Designing a nanobody against a synthetase anticodon-binding domain

A helical isoleucine of the target sat at the heart of this site, touched by all three binding loops of the starting nanobody. Leucines, a phenylalanine and a pair of prolines extended the nonpolar surface, and two glutamates lay alongside. The target was an aminoacyl-tRNA synthetase class I anticodon-binding domain-containing protein from Actinomycetota, possibly just one domain of it.

Target sequence: MVLLGEAPEMLAFLFTAGDAVVIEEDARATLKEGAADVLDAAIGALEPLEDFSAEPIQAALREAIVDGLGVKPRLAFGPLRVAVSGRRISPPLFESMEILGRESSLGRLRALRASL

Starting nanobody (VHH, 121 residues): EVQLVESGGGTVQPGGSLRLSCEVSGTNFRILIMGWDRQAPGKQRELVATILLGGYKIYADSVKGRFAISRDKDKNTVYLEMNNLKPEDTAVYYCDVFWRNTRTGRRHRSWGQGTQVTVSS

The predicted pose of the binder on its target:
């Protein structure tokens, strides 16, 4: 294990196996009314998505959440960031999902959803 | 499968500069994360700098402002520009690559054999 202040912790979720990410309490506390709807919309949009790369992921999520649920863009992806990274602040969400891949990304979204 | 070839190490005086390169070659791979670790004698290996596939960069606090990571996507090559080098930067530097096998879908992490950087007066 390499100790570099906060850098290893910020990256750790990218190397965690499967959907085994631990959600920090301060991140969980940011989840508000409607987080379940956001997670459901994200899962529904990503399950059929064939090109699981950052730009198609972003487009699908914007359509499902921003357009489909009417959530303001700056508020749309918080629950997803919490699910995927376990943290309030993380590297860019959509490229992180591409790095993780479909199975891990969806598993993390479903795990958080199930806990709500 | 991938091969990682580091270059650019050497000996410099304090305050000097070096540029490390790491070229990734092989078949059936997509690079997800590239970066550099280092290990000084008697110390644990530590992350120095990382660049994600979208260009997001992360640095160790000890090198911020002095080191710059970049990459050439067309050549699958990552660079580390090291400026204002200090004796404490002396270490073996390892290319550190996280990649996906495009045939199997499995993710792998590979390190190069290392290149020595020595900063001494």
């Amino acid at each position: 294990m390499v100790l570099l202040g906060e850098a290893p912790e910020m990256l750790a979720f990218l190397f965690t196996a499967g959907d085994a990410v631990v959600i920090e309490e301060d991140a969980r506390a940011t989840l508000k009314e409607g987080a379940a709807d956001v997670l459901d919309a994200a899962i529904g949009a990503l399950e059929p998505l064939e090109d699981f790369s950052a730009e198609p992921i972003q487009a699908a999520l914007r359509e499902a959440i921003v357009d489909g649920l009417g959530v303001k863009p700056r508020l749309a992806f918080g629950p997803l960031r919490v699910a995927v990274s376990g943290r309030r602040i993380s590297p860019p969400l959509f490229e992180s999902m591409e790095i993780l891949g479909r199975e891990s990304s969806l598993g993390r979204l479903r795990a958080l959803r199930a806990s709500l | 499968e991938v091969q990682l070839v580091e270059s650019g190490g050497g000996t410099v005086q304090p305050g000097g500069s070096l540029r490390l390169s790491c070229e990734v070659s092989g078949t059936n791979f997509r690079i997800l994360i590239m970066g550099w670790d280092r290990q000084a004698p008697g110390k644990q290996r530590e992350l120095v700098a990382t660049i994600l596939l979208g260009g997001y960069k992360i640095y160790a606090d000890s090198v911020k402002g002095r080191f710059a990571i970049s990459r050439d996507k067309d050549k699958n090559t990552v660079y580390l520009e090291m400026n204002n080098l200090k004796p404490e930067d002396t270490a073996v530097y390892y290319c550190d690559v996280f990649w996906r096998n495009t045939r199997t879908g499995r993710r792998h992490r590979s390190w190069g054999q290392g290149t020595q950087v020595t900063v001494s007066s």

All structures and effects on binding were computed predictions, not measurements. Numbering runs sequentially along each chain and follows no antibody scheme.

At the start, the binder's CDR1 placed Leu32 and Ile33 against target Ile99. CDR2 spread from target Leu11 across Pro91 to Glu95 and Glu98, while CDR3 met target Phe15 and Ile99. Each candidate was made from the best design so far, called the baseline, and compared with it.

The first candidate, Arg30Tyr in CDR1, ranked higher and became the baseline. The arginine had formed a salt bridge with target Glu98, which the tyrosine only grazed. Binder Ile33 gained contact with target Leu14, and binder Arg107 lost a hydrogen bond to the target's Glu98 backbone. The salt bridge appeared dispensable, though the contacts did not clearly explain the gain.

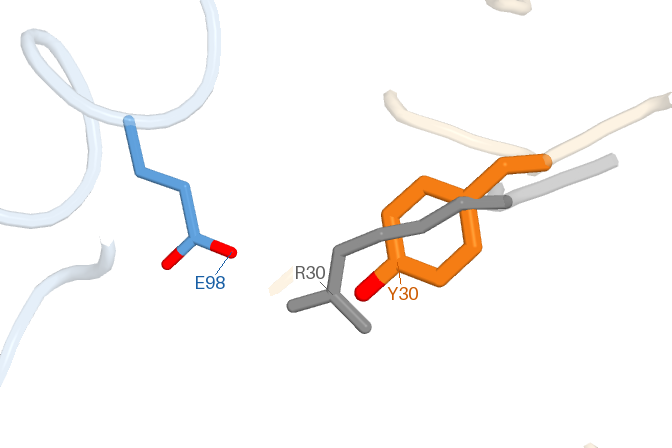
Arg30Tyr near target Glu98, with the old side chain gray, the new one orange and target residues blue. Only one of the repeated predictions is pictured each time, with dashes for its possible hydrogen bonds; the description keeps to bonds found in a majority of the models.

Leu53Glu with Gly54Ser, both in CDR2, was predicted to bind far more weakly. The leucine had rested on target Glu98 and Ile99. Both new residues hydrogen-bonded to target Glu95, but the glutamate also brought a like charge close to it, and binder Leu52 left target Leu14 and Pro91. Repulsion and lost packing probably outweighed the new bonds, although the two mutations could not be separated.

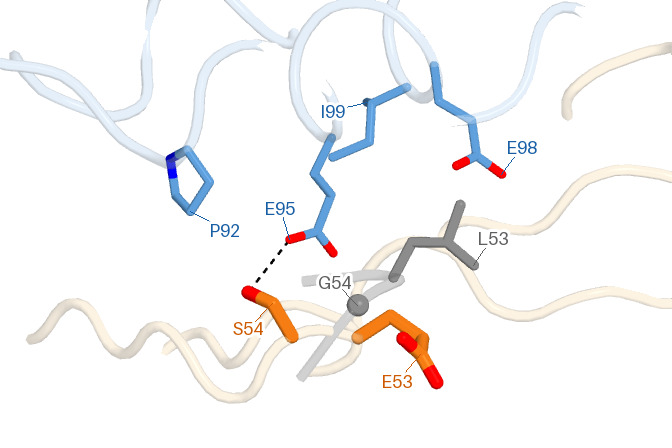
Leu53Glu and Gly54Ser with target Pro92, Glu95, Glu98 and Ile99.

Ile58Glu in CDR2 left the ranking about the same and was not kept. The isoleucine had touched target Leu11, and the glutamate reached both Met10 and Leu11. The position tolerated a charge, perhaps because glutamate can pack its methylene groups while leaving its carboxylate in water.

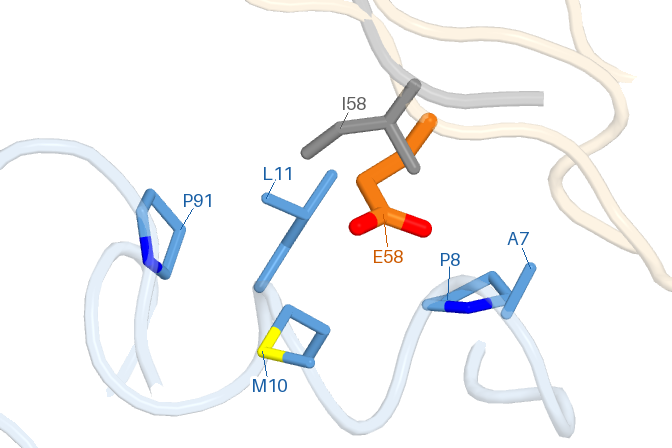
Ile58Glu with target Ala7, Pro8, Met10, Leu11 and Pro91.

In CDR3, Arg109Lys ranked about level with the baseline, so arginine stayed. The arginine had lain against target Phe15, whereas the lysine merely brushed target Met1 and Leu3. That packing therefore seemed expendable, at least when a long, positive side chain remained.

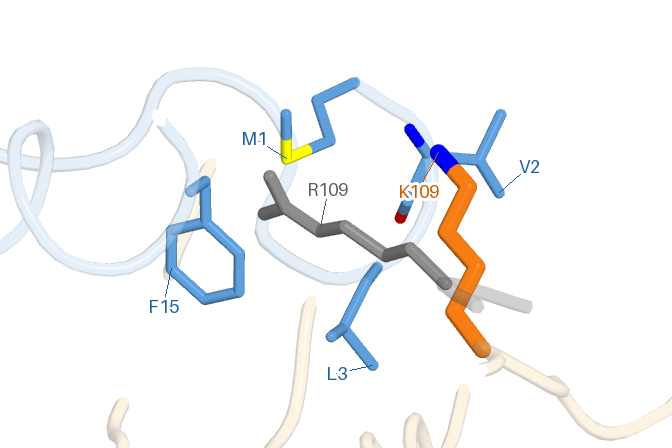
Arg109Lys with target Met1, Val2, Leu3 and Phe15.

Pairing Tyr30Phe in CDR1 with Arg107Tyr in CDR3 gave a candidate that ranked far lower. In the baseline, binder Tyr30 had skimmed target Glu98, and binder Arg107 had hydrogen-bonded to the backbone of target Ile99. The mutant could not be placed reliably on the target, so there were no new contacts to interpret, and neither mutation could be singled out.

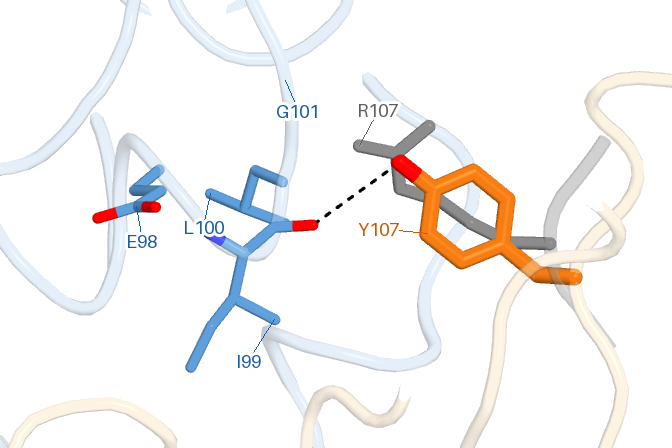
Arg107Tyr with target Glu98, Ile99, Leu100 and Gly101.

Ile58Val in CDR2 was predicted to stabilize the complex and joined Tyr30 in the baseline. Valine, one carbon smaller but still branched and nonpolar, kept the contact with target Leu11 and added Met10. Glutamate had reached the same residues without benefit, so the added contact was not a sufficient explanation. A compact, uncharged side chain may simply have suited this patch better.

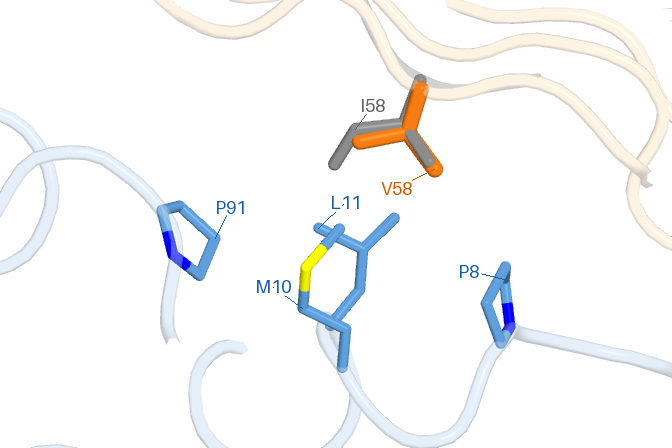
Ile58Val with target Pro8, Met10, Leu11 and Pro91.

Leu32Pro in CDR1 together with Arg109Asn in CDR3 ranked far lower. The leucine had leaned on target Ile99 and the arginine on target Phe15, but their replacements yielded no trustworthy model of the complex. Proline restricts the backbone and lacks an amide hydrogen, so it may have distorted CDR1, though the asparagine could also have contributed.

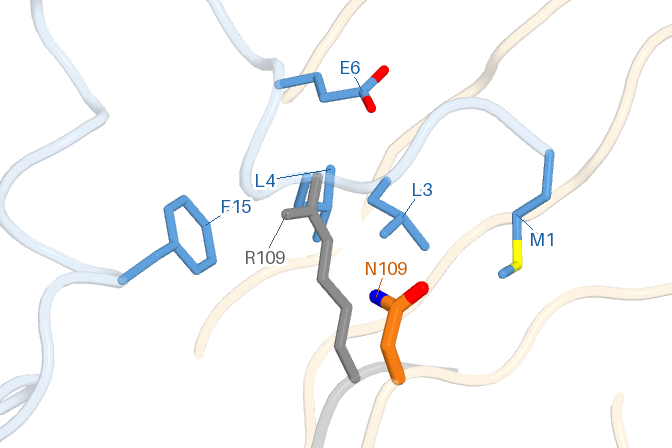
Arg109Asn with target Met1, Leu3, Leu4, Glu6 and Phe15.

With Leu53Asn in CDR2, the nanobody was predicted to bind more weakly. Packing against target Glu98 and Ile99 gave way to a backbone hydrogen bond with Glu95, and binder Leu52 lost target Leu14. Asparagine is close to leucine in size but polar, which suggested that the nonpolar surface was what mattered here.

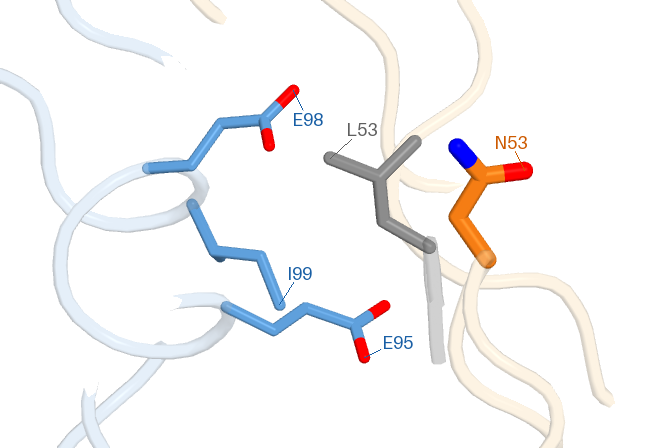
Leu53Asn with target Glu95, Glu98 and Ile99.

The CDR2 pair Leu53Ala and Tyr56Phe was predicted to destabilize the complex greatly. Phenylalanine preserved the tyrosine's contacts with target Met10, Pro91 and Pro92. Alanine made a backbone hydrogen bond to target Glu95 but no longer covered Glu98 and Ile99. Binder Ile33 and Leu52 both lost target Leu14, and binder Tyr30 lost a hydrogen bond that it made to target Glu98 in this baseline. The contacts pointed toward the alanine, although the missing tyrosine hydroxyl was not tested alone.

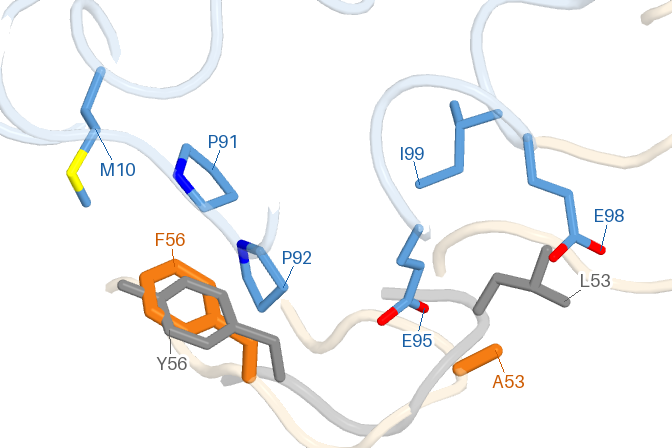
Leu53Ala and Tyr56Phe with target Met10, Pro91, Pro92, Glu95, Glu98 and Ile99.

Leu52Thr, also in CDR2, ranked far lower. The leucine had spanned target Leu14, Pro91, Glu95 and Ile99. Threonine packed only against Ile99 and hydrogen-bonded to Glu95, while binder Val58 slipped off target Met10. A short polar residue apparently could not replace one that filled the space between several parts of the target.

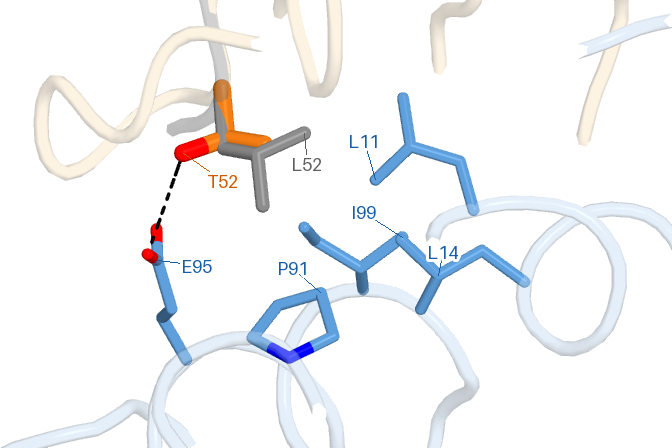
Leu52Thr with target Leu11, Leu14, Pro91, Glu95 and Ile99.

The single CDR3 mutation Arg107Ile ranked far below the baseline. The arginine had hydrogen-bonded to the backbone of target Ile99, which an isoleucine side chain cannot do, and no dependable binding arrangement emerged. The earlier candidate with tyrosine here had fared similarly, consistent with a need for arginine's reach and hydrogen-bond donors.

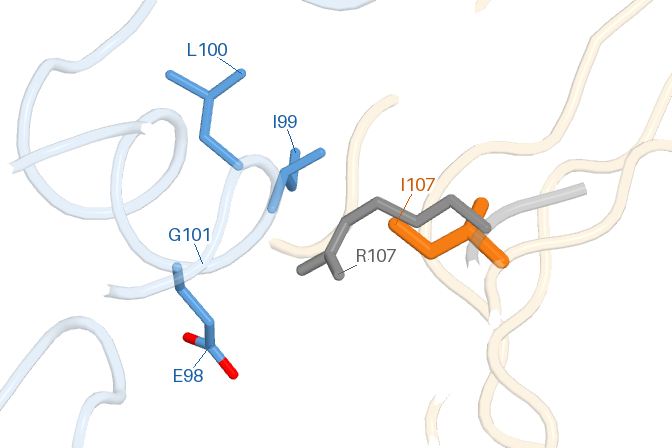
Arg107Ile with target Glu98, Ile99, Leu100 and Gly101.

For Tyr56Leu in CDR2, the prediction was weaker binding. The ring had covered target Met10, Pro91 and Pro92, of which leucine retained only Pro91. Binder Leu52 traded target Glu95 and Ile99 for Leu11, binder Leu53 gained a backbone bond to target Glu95, and binder Tyr30 lost its bond to target Glu98. Aromatic faces stack well on proline rings, which may explain why another nonpolar residue was not enough.

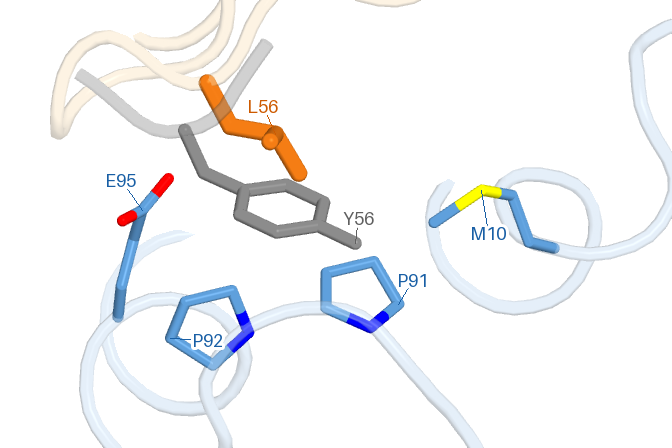
Tyr56Leu with target Met10, Pro91, Pro92 and Glu95.

A candidate combining Tyr30Gln in CDR1 and Gly54Arg in CDR2 was predicted to bind more tightly, and both mutations were carried forward with Val58. The glutamine gave up the hydrogen bond to target Glu98 and found no lasting partner. The arginine kept glycine's backbone bond to target Glu95, lay along that residue and formed a salt bridge with Glu98. The backbones of binder Leu53 and Gly55 now bonded to target Glu95 too. A positive charge beside two glutamates was a plausible cause, but this pair alone could not establish it.

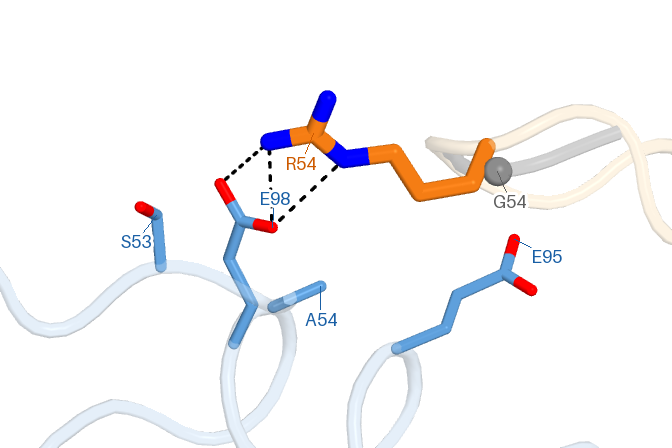
Gly54Arg with target Ser53, Ala54, Glu95 and Glu98.

Gly55Ser, at the next CDR2 position, ranked lower than this new baseline. Glycine's backbone hydrogen bond to target Glu95 dwindled to a glancing contact. Glycine can adopt backbone angles that are costly for other residues, and the loop may have needed that freedom to face the glutamate.

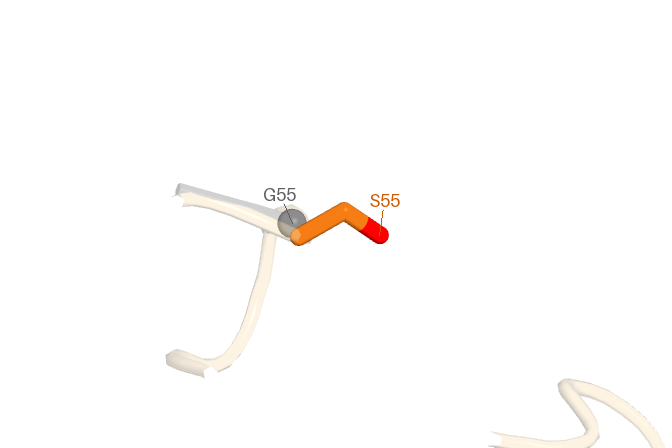
Gly55Ser, with no target residue near enough to be drawn.

Together, Arg54Ser in CDR2 and Arg109Ser in CDR3 were predicted to destabilize the complex severely. Binder Ser54 hydrogen-bonded to target Glu95 but lacked the salt bridge, and binder Ser109 exchanged target Phe15 for faint contact with Met1 and Leu3. The nanobody shifted, losing packing on target Leu14 and Pro91, while its Gln30 bonded to target Glu98 and its Val58 reached target Pro8. Removing two positive charges may have been costly against an acidic site, though the share of each was unknown.

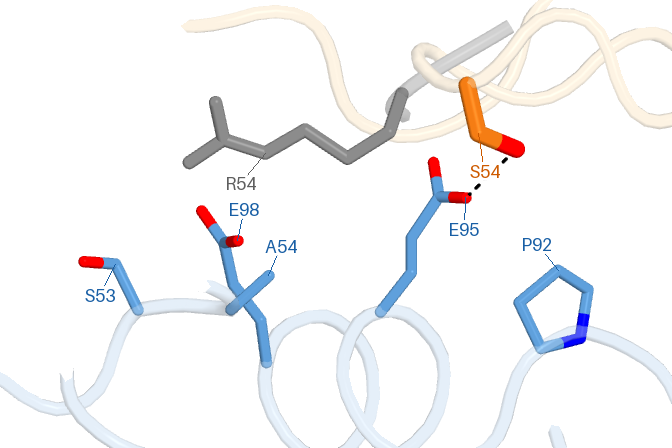
Arg54Ser with target Ser53, Ala54, Pro92, Glu95 and Glu98.

Arg109Ile in CDR3 ranked lower. The isoleucine lost target Phe15 and held no other persistent contact. Binder Val58 left target Met10, and binder Asp96 met target Met1. Since lysine had given up the same Phe15 packing without penalty, the difference more likely lay in charge, length or flexibility.

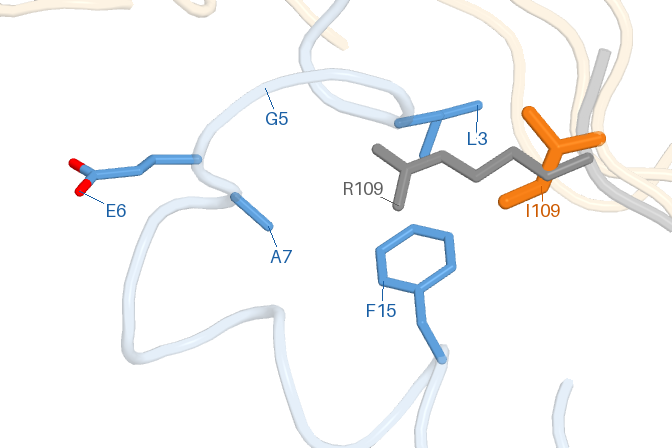
Arg109Ile with target Leu3, Gly5, Glu6, Ala7 and Phe15.

Arg54Gly, which restored the original CDR2 residue, was predicted to bind more weakly. Its backbone bond to target Glu95 survived, but the side-chain packing and the salt bridge to Glu98 disappeared, as did the bond from binder Gly55 to target Glu95. Because binder Gln30 was unchanged, this candidate isolated a favorable contribution from the arginine.

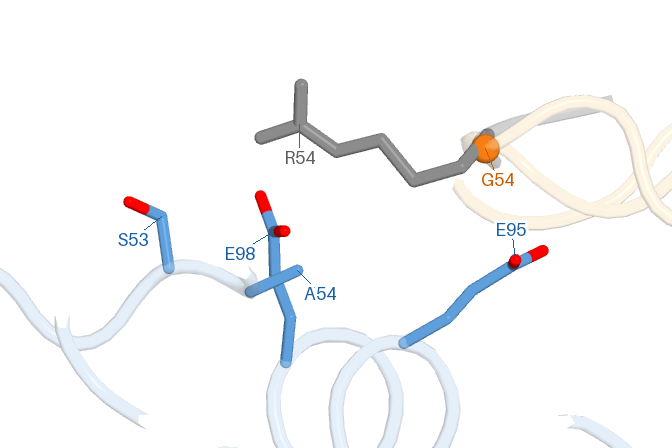
Arg54Gly with target Ser53, Ala54, Glu95 and Glu98.

Leu32Tyr in CDR1 ranked far lower. Like leucine, the tyrosine touched target Ile99, but binder Ile33, Leu52 and Leu53 lost target Leu14, Pro91 and Ile99, respectively. Binder Val58 picked up target Pro8, and the binder's framework Glu46 came near the like-charged target Glu6. The larger ring probably kept its own contact at the expense of the surrounding fit.

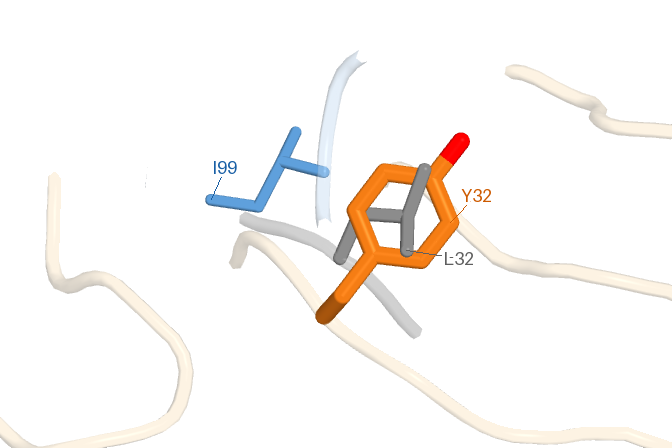
Leu32Tyr with target Ile99.

When Leu32Tyr and Arg54Gly were combined, the nanobody was predicted to bind far more weakly. The tyrosine again met target Ile99, and the glycine kept only the backbone bond to target Glu95. Binder Leu52 lost target Leu14 and Pro91, and binder Leu53 lost target Glu98, although binder Arg107 gained target Leu100. Each mutation had been unfavorable alone, and neither rescued the other.

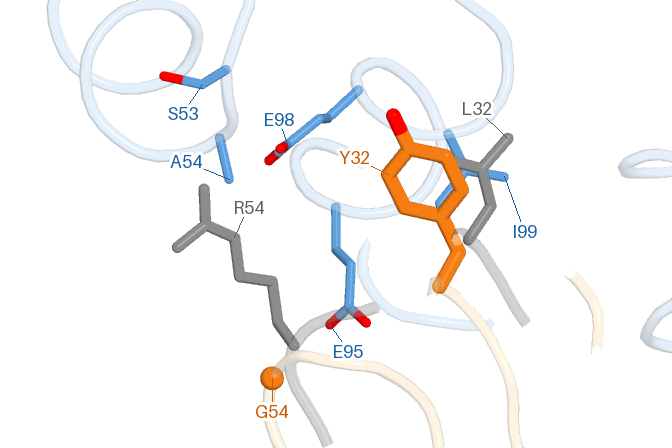
Leu32Tyr and Arg54Gly with target Ser53, Ala54, Glu95, Glu98 and Ile99.

The best design overall was the thirteenth candidate, which differed from the start by Arg30Gln, Gly54Arg and Ile58Val. It ranked far higher than the starting nanobody, and its interface was predicted with confidence.

Final sequence: EVQLVESGGGTVQPGGSLRLSCEVSGTNFQILIMGWDRQAPGKQRELVATILLRGYKVYADSVKGRFAISRDKDKNTVYLEMNNLKPEDTAVYYCDVFWRNTRTGRRHRSWGQGTQVTVSS

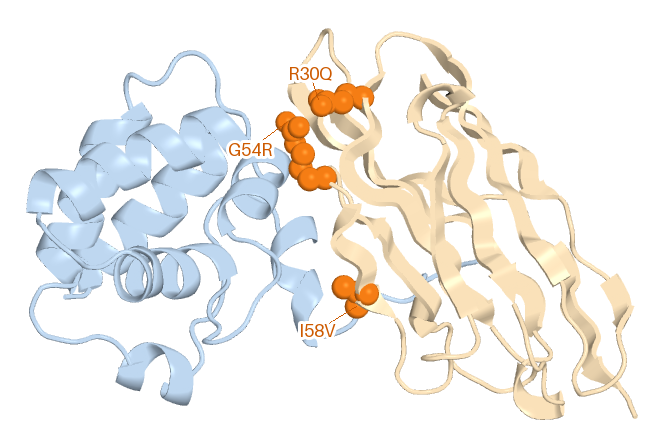
The whole final complex, with the target pale blue, the binder pale orange and the side chains that differ from the start as orange spheres.

Taken together, the predictions favored a closely fitted nonpolar core over target Leu14, Phe15 and Ile99. Binder Leu32, Leu52 and Leu53 carried it, alongside Ile33 and Phe98, which were never varied. Next to that core, they favored an aromatic ring at binder position 56 against the target's prolines and a compact valine at 58 against target Met10 and Leu11.

For the polar part of the site, the predictions favored binder Arg54 bridging to target Glu98, binder Gly55 helping the CDR2 backbone bond to target Glu95, and binder Arg107 reaching the backbone of target Ile99. Binder position 109 did best with a long, positive side chain, while position 30 needed no steady contact. The changes to avoid were small or polar residues at binder positions 52 and 53, a bulky ring at 32, serine at 55, and loss of the positive residues at 54, 107 and 109. In these models, an extra hydrogen bond to target Glu95 did not make up for lost nonpolar packing.